The target is rhodanese from Flavobacteriaceae.

Target sequence: MIKFLKSLFGINSNTNNNIKVLDVQTFKKAVTNKKVQLIDVRTANEYNAGCIKKAKNIDVFSGKFTSEVNKLDKEKPVYVYCRSGGRSKRATKKIVDLGFKEIYDLKGGILNYN

Starting nanobody sequence: EVQLVESGGGLVQPGGSLTLSCAASGSDFDLYHMAWYRQAPGKKRELVAGIAFDGSTYYMDSVKGRFTISRDNAKNSVYLQMNSLRAEDTAVYYCAARSIVTSTLSEDSFYWGQGTLVTVSS

The two are predicted to dock like this:
């Protein structure tokens, strides 16, 4: 049974399995030159030193993480990345708990982005 | 954006088979989740089968083992192979597309075809 797939078609989405890890090629295609909810969950210093174009910085360890993520549309996909994949795995769990239905994480983080 | 055109519907006897096709136009077909829905007279439109952008499939219990959904990204097409058809499968079948970029989970945000009628009757 594929619980993530059920949620994509509006069927009983009540688990923390709303997360799909995307390879770099698919992630790039989905976010490049498109109006998407793209968040960089690294520190502000890391973000300012270089980020994916049009990403918003919402540090996963910030006390404001929940309030900033709640400003996004929970019915639309959200794309998440960090440096190497560790922090974004934590962030995507928090995002699921906030009621987001479709969450895409970048495999290997921005280091894998080239 | 994507436009969808279904084909392959028709009249078939119980136990028979049909293949439905859905041709998509537009860019980035490989970034769409695709699905077949159906609507019988007097009933709500219901999901039949879905196929995610990565090829993962889902079937409603009533069609498991009889129906197979597939996609061909090179041809911008999705198919529904329907075997062992029953009278209860009579409905208008709709192809639906959900962008992983722009669509929400609301059916109002999906792209829909015009439908193709399948009638299962002796």
């Amino acid at each position: 049974m594929i619980k993530f797939l059920k949620s994509l078609f509006g069927i009983n989405s009540n688990t923390n399995n709303n997360i799909k890890v995307l390879d770099v090629q698919t992630f790039k295609k989905a976010v490049t030159n498109k109006k998407v909810q793209l968040i960089d969950v690294r520190t502000a210093n890391e973000y300012n030193a270089g980020c994916i174009k049009k990403a918003k910085n919402i540090d996963v360890f910030s006390g404001k993480f929940t309030s900033e993520v709640n400003k996004l549309d929970k019915e639309k996909p959200v794309y998440v990345y960090c440096r190497s994949g560790g922090r974004s795995k934590r962030a995507t769990k928090k995002i699921v708990d906030l009621g987001f239905k479709e969450i895409y994480d970048l495999k290997g983080g921005i280091l894998n982005y080239n | 954006e994507v436009q969808l055109v279904e084909s392959g519907g028709g009249l078939v006897q119980p136990g028979g088979s049909l293949t439905l096709s859905c041709a998509a136009s537009g860019s980035d077909f490989d970034l769409y989740h695709m699905a077949w829905y159906r609507q019988a007279p007097g009933k709500k439109r219901e999901l039949v089968a879905g196929i995610a952008f990565d090829g993962s499939t889902y079937y409603m219990d009533s069609v498991k083992g009889r129906f197979t959904i597939s996609r061909d990204n090179a041809k911008n097409s999705v198919y529904l192979q329907m075997n062992s058809l029953r009278a209860e499968d009579t409905a208008v079948y709709y192809c639906a597309a959900r962008s992983i970029v722009t669509s929400t989970l609301s059916e109002d945000s999906f792209y829909w075809g015009q439908g193709t009628l399948v009638t299962v009757s002796s």

All structures and binding outcomes here are predicted rather than measured.

The binder's Asp28, in CDR1, forms salt bridges with the target's Lys29 and Lys34. Is D28Y predicted to improve on the starting design, our first reference? No, it is a step backward, with no reliable pose. Tyrosine probably cannot replace the negative charge beside two lysines.

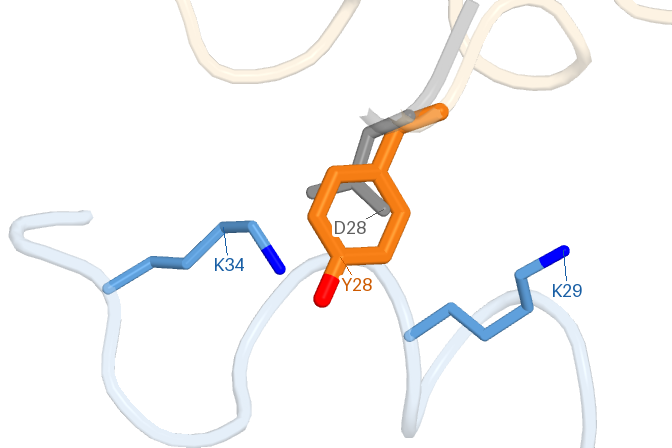
D28Y beside target Lys29 and Lys34, with the old side chain gray, the new one orange and target residues blue. Here and below, any dashes link polar atoms that lie close in one sampled model; the discussion ignores those that don't recur across predictions.

Val101, in the binder's CDR3, rests against target Ala30, Lys34 and Val36. Would V101T be worth keeping? Yes, predicted binding improves, and this variant becomes the reference. Threonine keeps those contacts, though binder Thr104 loses target Glu75 and binder Leu105 loses target Leu8. A valine-like shape carrying a hydroxyl may suit this partly polar patch.

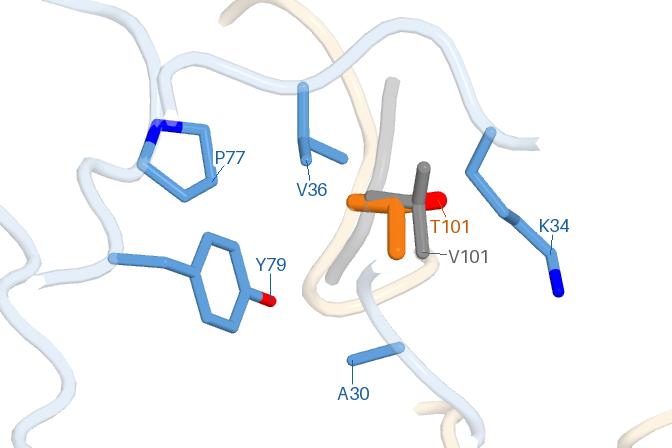
V101T with target Ala30, Lys34 and Val36.

In CDR3, binder Ser103 grazes target Glu75 and Lys76, while binder Leu105 meets target Lys101. Can S103T with L105Y out-bind the reference? No, it is predicted to fall far short. No dependable pose emerges, and either larger side chain could be crowding the loop.

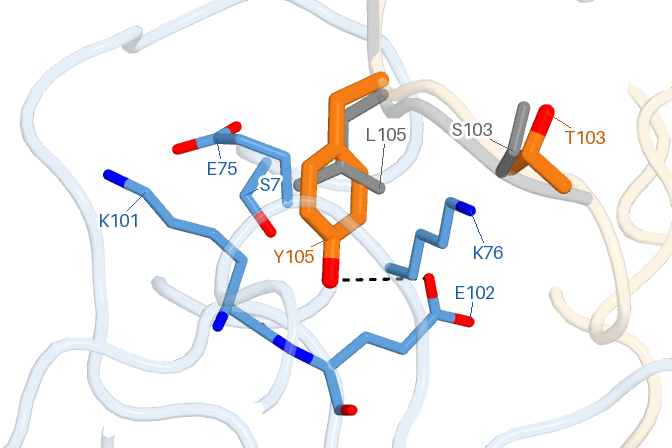
S103T and L105Y with target Glu75, Lys76 and Lys101.

Binder Gly50, in CDR2, brushes target Phe9, and binder Arg98, in CDR3, forms a salt bridge with target Glu102. Does G50R with R98H improve or worsen predicted binding? Neither; it looks neutral, and the reference stays. Arg50 finds no steady partner, and His98 scarcely reaches Glu102. The pose shifts, separating binder Ala35 and Leu47 from Phe9, and binder Ser56 from target Leu5. The contacts do not explain why these losses cost so little.

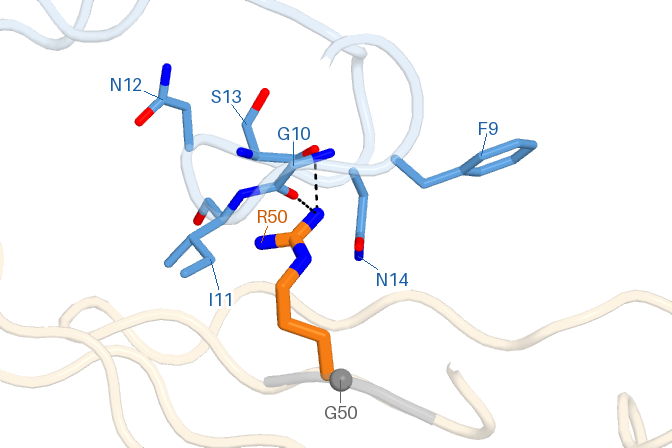
G50R near target Phe9, Gly10 and Ile11.

Consider T101V with S103T, where binder Thr101 contacts target Ala30, Lys34 and Val36, and binder Ser103 skims target Glu75 and Lys76. Does the pair raise, lower or preserve predicted binding? It lowers it sharply, leaving no trustworthy pose. Restoring valine only undoes the earlier gain, so S103T probably adds a penalty of its own.

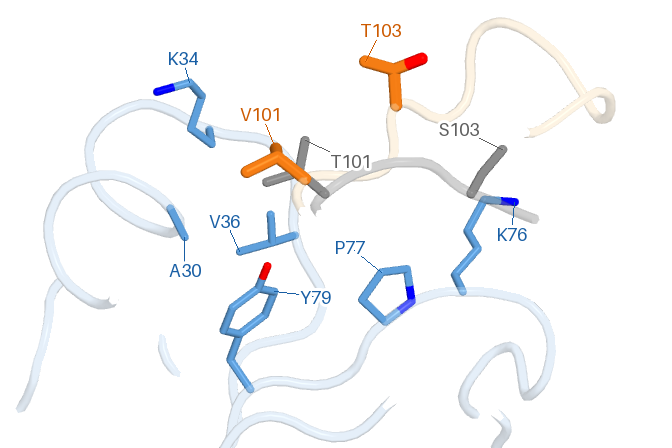
T101V and S103T with target Ala30, Lys34, Val36 and Lys76.

Binder Phe53, in CDR2, lies against target Leu22 and Tyr104. What is the predicted effect of F53W on binding? Strongly negative. The variant cannot be placed with confidence, perhaps because this hydrophobic patch has no room for tryptophan's larger ring system.

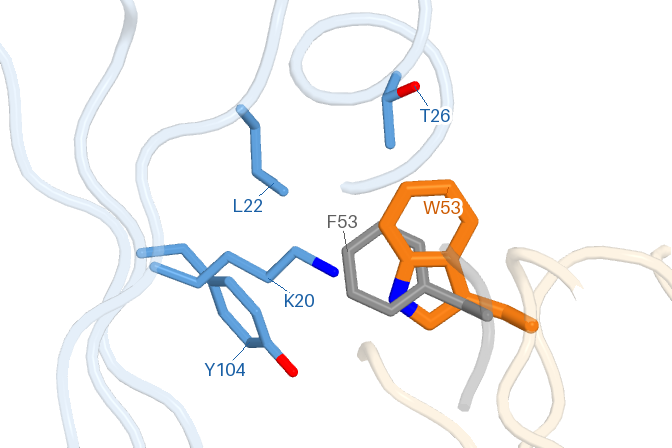
F53W with target Leu22 and Tyr104.

Binder Ser103 makes only glancing contact with target Glu75 and Lys76. Is S103Q predicted to be an improvement on the reference? No, it is a setback, and the pose is uncertain. Glutamine is also polar, so its length may be the difficulty.

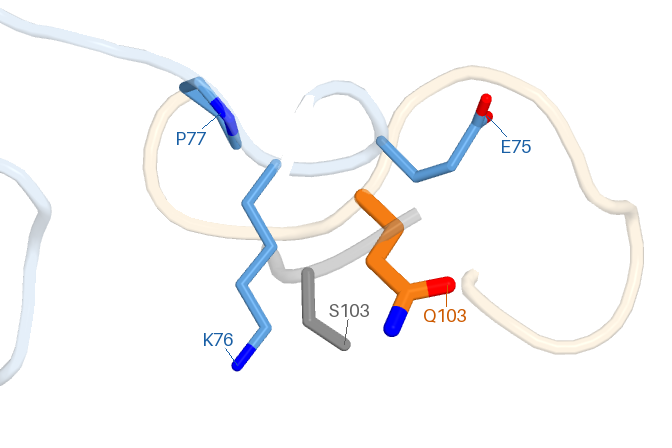
S103Q with target Glu75, Lys76 and Pro77.

Binder Ser56, in CDR2, touches target Leu5. Binder Ile100, in CDR3, leans on target Tyr104 and hydrogen-bonds through its backbone to target Tyr79. Would S56R with I100T be worth adopting? No, predicted binding declines, without a settled pose. Threonine may cover Tyr104 less well, or arginine may fit poorly beside Leu5.

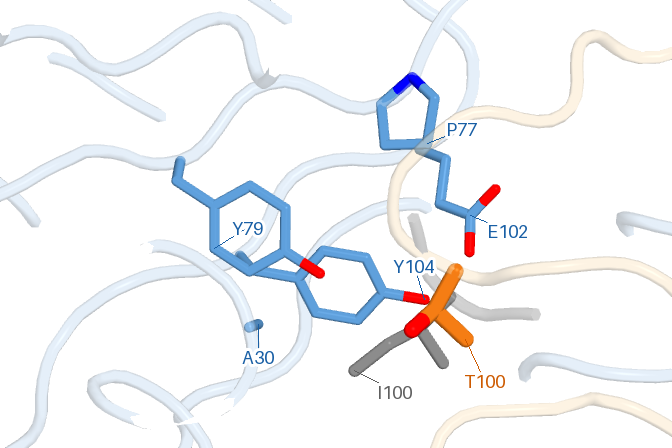
I100T with target Tyr79 and Tyr104.

Binder His33, in CDR1, contacts target Leu8 and Phe9 and hydrogen-bonds to target Glu102, while binder Ile51, in CDR2, just reaches Phe9. Can H33F with I51F out-bind the reference? No, the prediction puts it far behind, with no reliable placement. Added aromatic bulk at either position could be responsible.

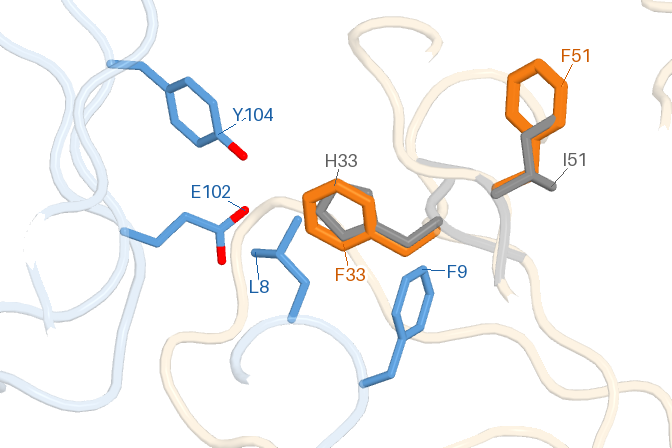
H33F and I51F laid onto the earlier design's pose, with target Leu8, Phe9 and Glu102.

Binder Thr101 sits against target Ala30, Lys34 and Val36, with binder Ser103 at the fringe of target Glu75 and Lys76. Does T101L with S103T improve or worsen predicted binding? It worsens it greatly, and the pose is unresolved. Leucine may be too large, but every variant carrying S103T has fared badly, so leucine cannot be singled out.

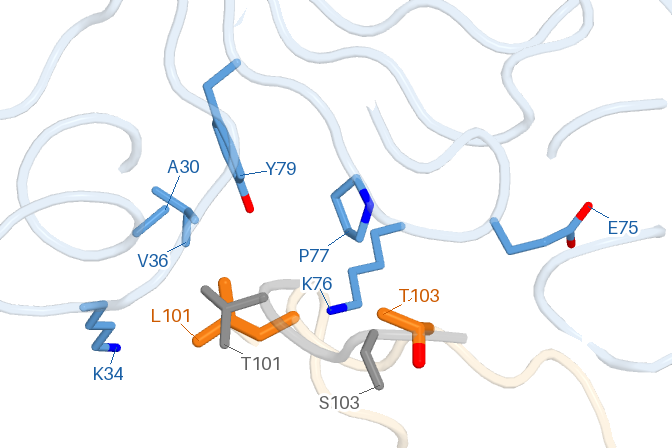
T101L and S103T with target Ala30, Lys34, Val36, Glu75 and Lys76.

What is the predicted effect of T101W alone, at the binder position facing target Ala30, Lys34 and Val36? Negative, with no convincing pose. A site that accommodates valine and threonine is probably too tight for tryptophan.

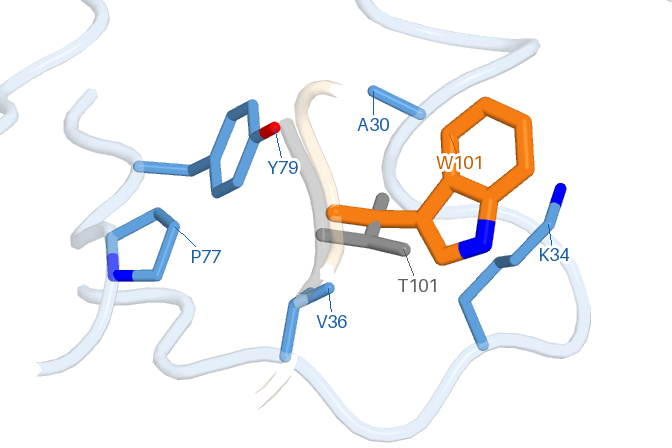
T101W with target Ala30, Lys34 and Val36.

Consider S56N with L105V, replacing binder residues that touch target Leu5 and Lys101, respectively. Does the pair raise, lower or preserve predicted binding? It raises it, and both substitutions join V101T in the reference. Asn56 keeps Leu5 and adds target Met1. Val105 keeps Lys101 and gains a backbone-to-backbone hydrogen bond with target Glu75. Binder Thr104 also regains Glu75, and binder Arg98 settles against target Leu8. The smaller valine may let CDR3 sit closer, though either substitution could supply the gain.

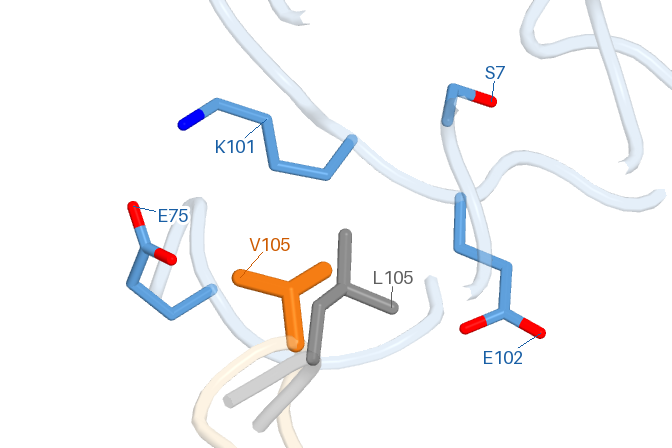
L105V with target Glu75 and Lys101.

Binder Leu31, in CDR1, contacts target Lys29. Binder Arg98 pairs with target Glu102, touches target Leu8 and hydrogen-bonds to that leucine's backbone. Is L31I with R98Y predicted to be an improvement? No, it is a large step backward, with no dependable pose. Losing the salt bridge was tolerated in the R98H variant, so tyrosine's bulk or isoleucine's branching may matter more.

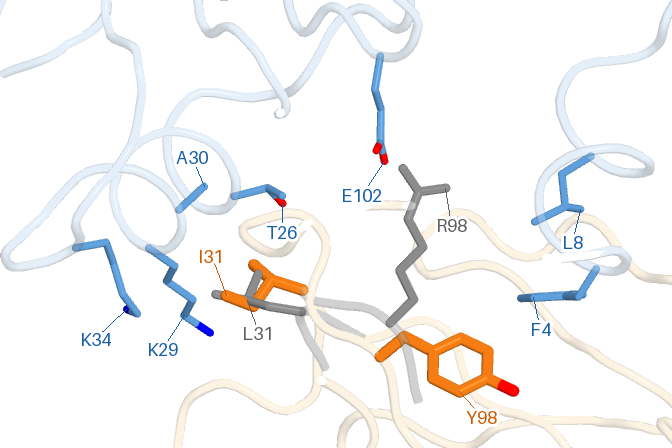
L31I and R98Y with target Leu8, Lys29 and Glu102.

Binder His33 touches target Leu8 and Phe9 and hydrogen-bonds to target Glu102 and Tyr104. Binder Tyr58, in CDR2, covers target Leu5, Lys6 and Ile11. Would H33W with Y58A be worth keeping? No, predicted binding declines. Trp33 adds target Phe4, Leu5 and Lys20 but loses the Glu102 bond. Ala58 retains only Leu5, which binder Asn56 no longer reaches. Removing the tyrosine ring, or crowding position 33, may outweigh the new contacts.

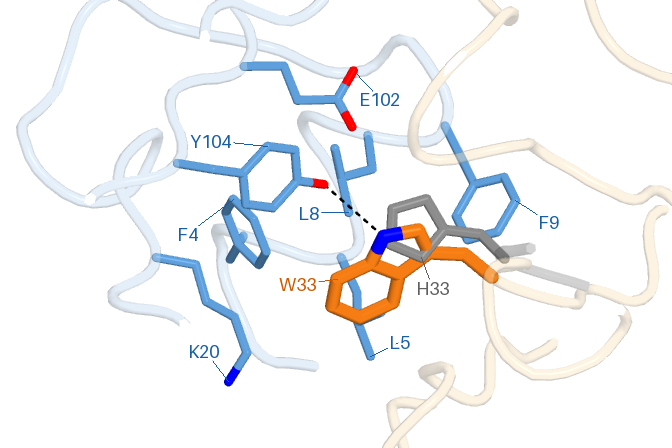
H33W with target Phe4, Leu5, Leu8, Phe9, Lys20 and Tyr104.

Binder Ser103 lightly brushes target Glu75, Lys76 and Pro77. Can S103M out-bind the reference? No, it is predicted to fall short. Methionine lies against Lys76, but binder Arg98, Thr101 and Thr104 lose their packing with target Leu8, Lys34 and Glu75, respectively. A larger residue here seems to unsettle the rest of CDR3.

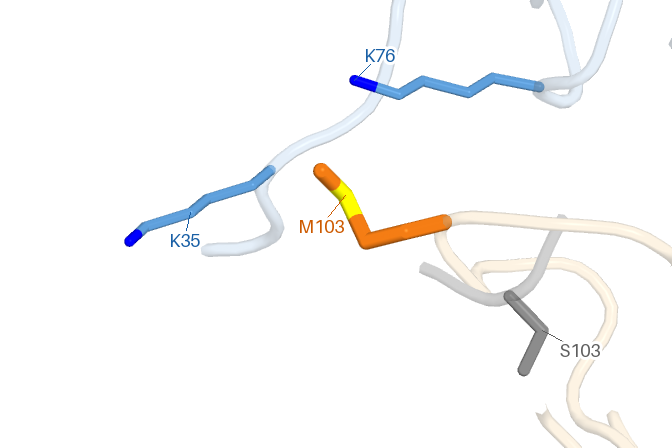
S103M with target Lys35 and Lys76.

Binder His33 still contacts target Leu8, Phe9, Glu102 and Tyr104, whereas binder Asp108, in CDR3, has no consistent target partner. What is the predicted effect of H33D with D108E? Strongly positive, making this the reference. Asp33 keeps Phe9 but lies near the like-charged Glu102, and Glu108 makes no steady contact. The pose shifts: binder framework residues Tyr37 and Leu47 gain target Phe4, and binder Tyr58 gains target Ser7. Binder Ala35 and Leu47 leave Phe9, and Leu47 also leaves target Ile11. The substituted residues' own contacts do not explain the gain. It may come from the new seating, and neither substitution can take sole credit.

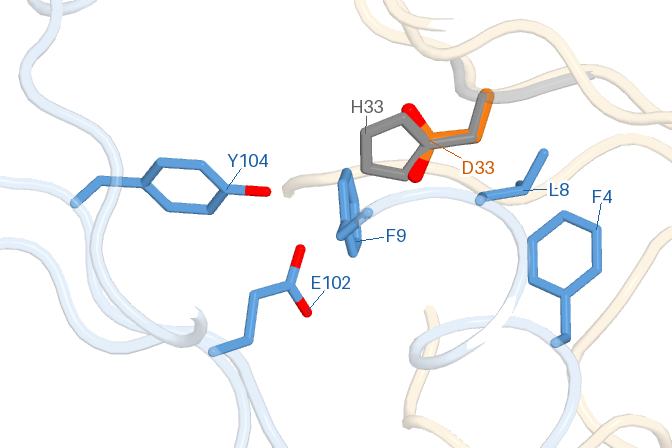
H33D with target Phe4, Phe9 and Glu102.

The best design overall carries H33D, S56N, V101T, L105V and D108E. It has a confidently modelled interface and is predicted to bind far better than the start.

Final nanobody sequence: EVQLVESGGGLVQPGGSLTLSCAASGSDFDLYDMAWYRQAPGKKRELVAGIAFDGNTYYMDSVKGRFTISRDNAKNSVYLQMNSLRAEDTAVYYCAARSITTSTVSEESFYWGQGTLVTVSS

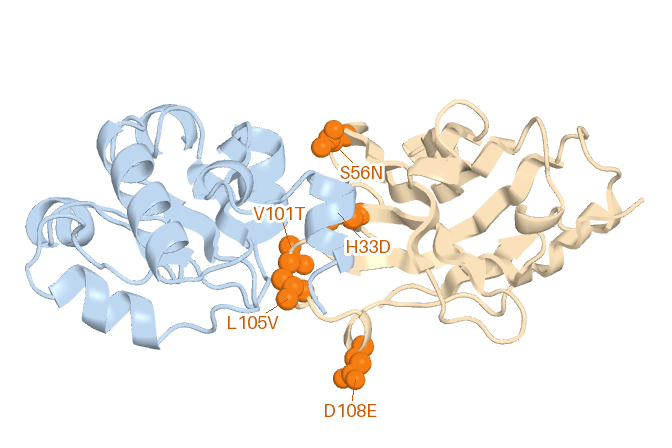
The final complex, with the target pale blue, the binder pale orange and side chains that differ from the start as orange spheres.

What does this target want from a binder? The predictions favor complementary charges: binder Asp28 and Asp30 at target Lys29, with Asp28 also reaching target Lys34, binder Asp54 at target Lys20, and binder Arg98 at target Glu102, though that last pair may be dispensable. Hydrophobic packing accompanies them, with binder Phe53 and Ile100 on target Tyr104, and binder Tyr37, Leu47 and Phe110 on target Phe4.

In the binder's CDR3, the predictions favor compact residues, with threonine at 101 and serine at 103. Val105 with Asn56, and Asp33 with Glu108, are supported only as pairs. The main thing to avoid is added bulk: tyrosine at 28, tryptophan at 53 or 101, and every variant enlarging position 33 or 103 all give weaker predicted binding.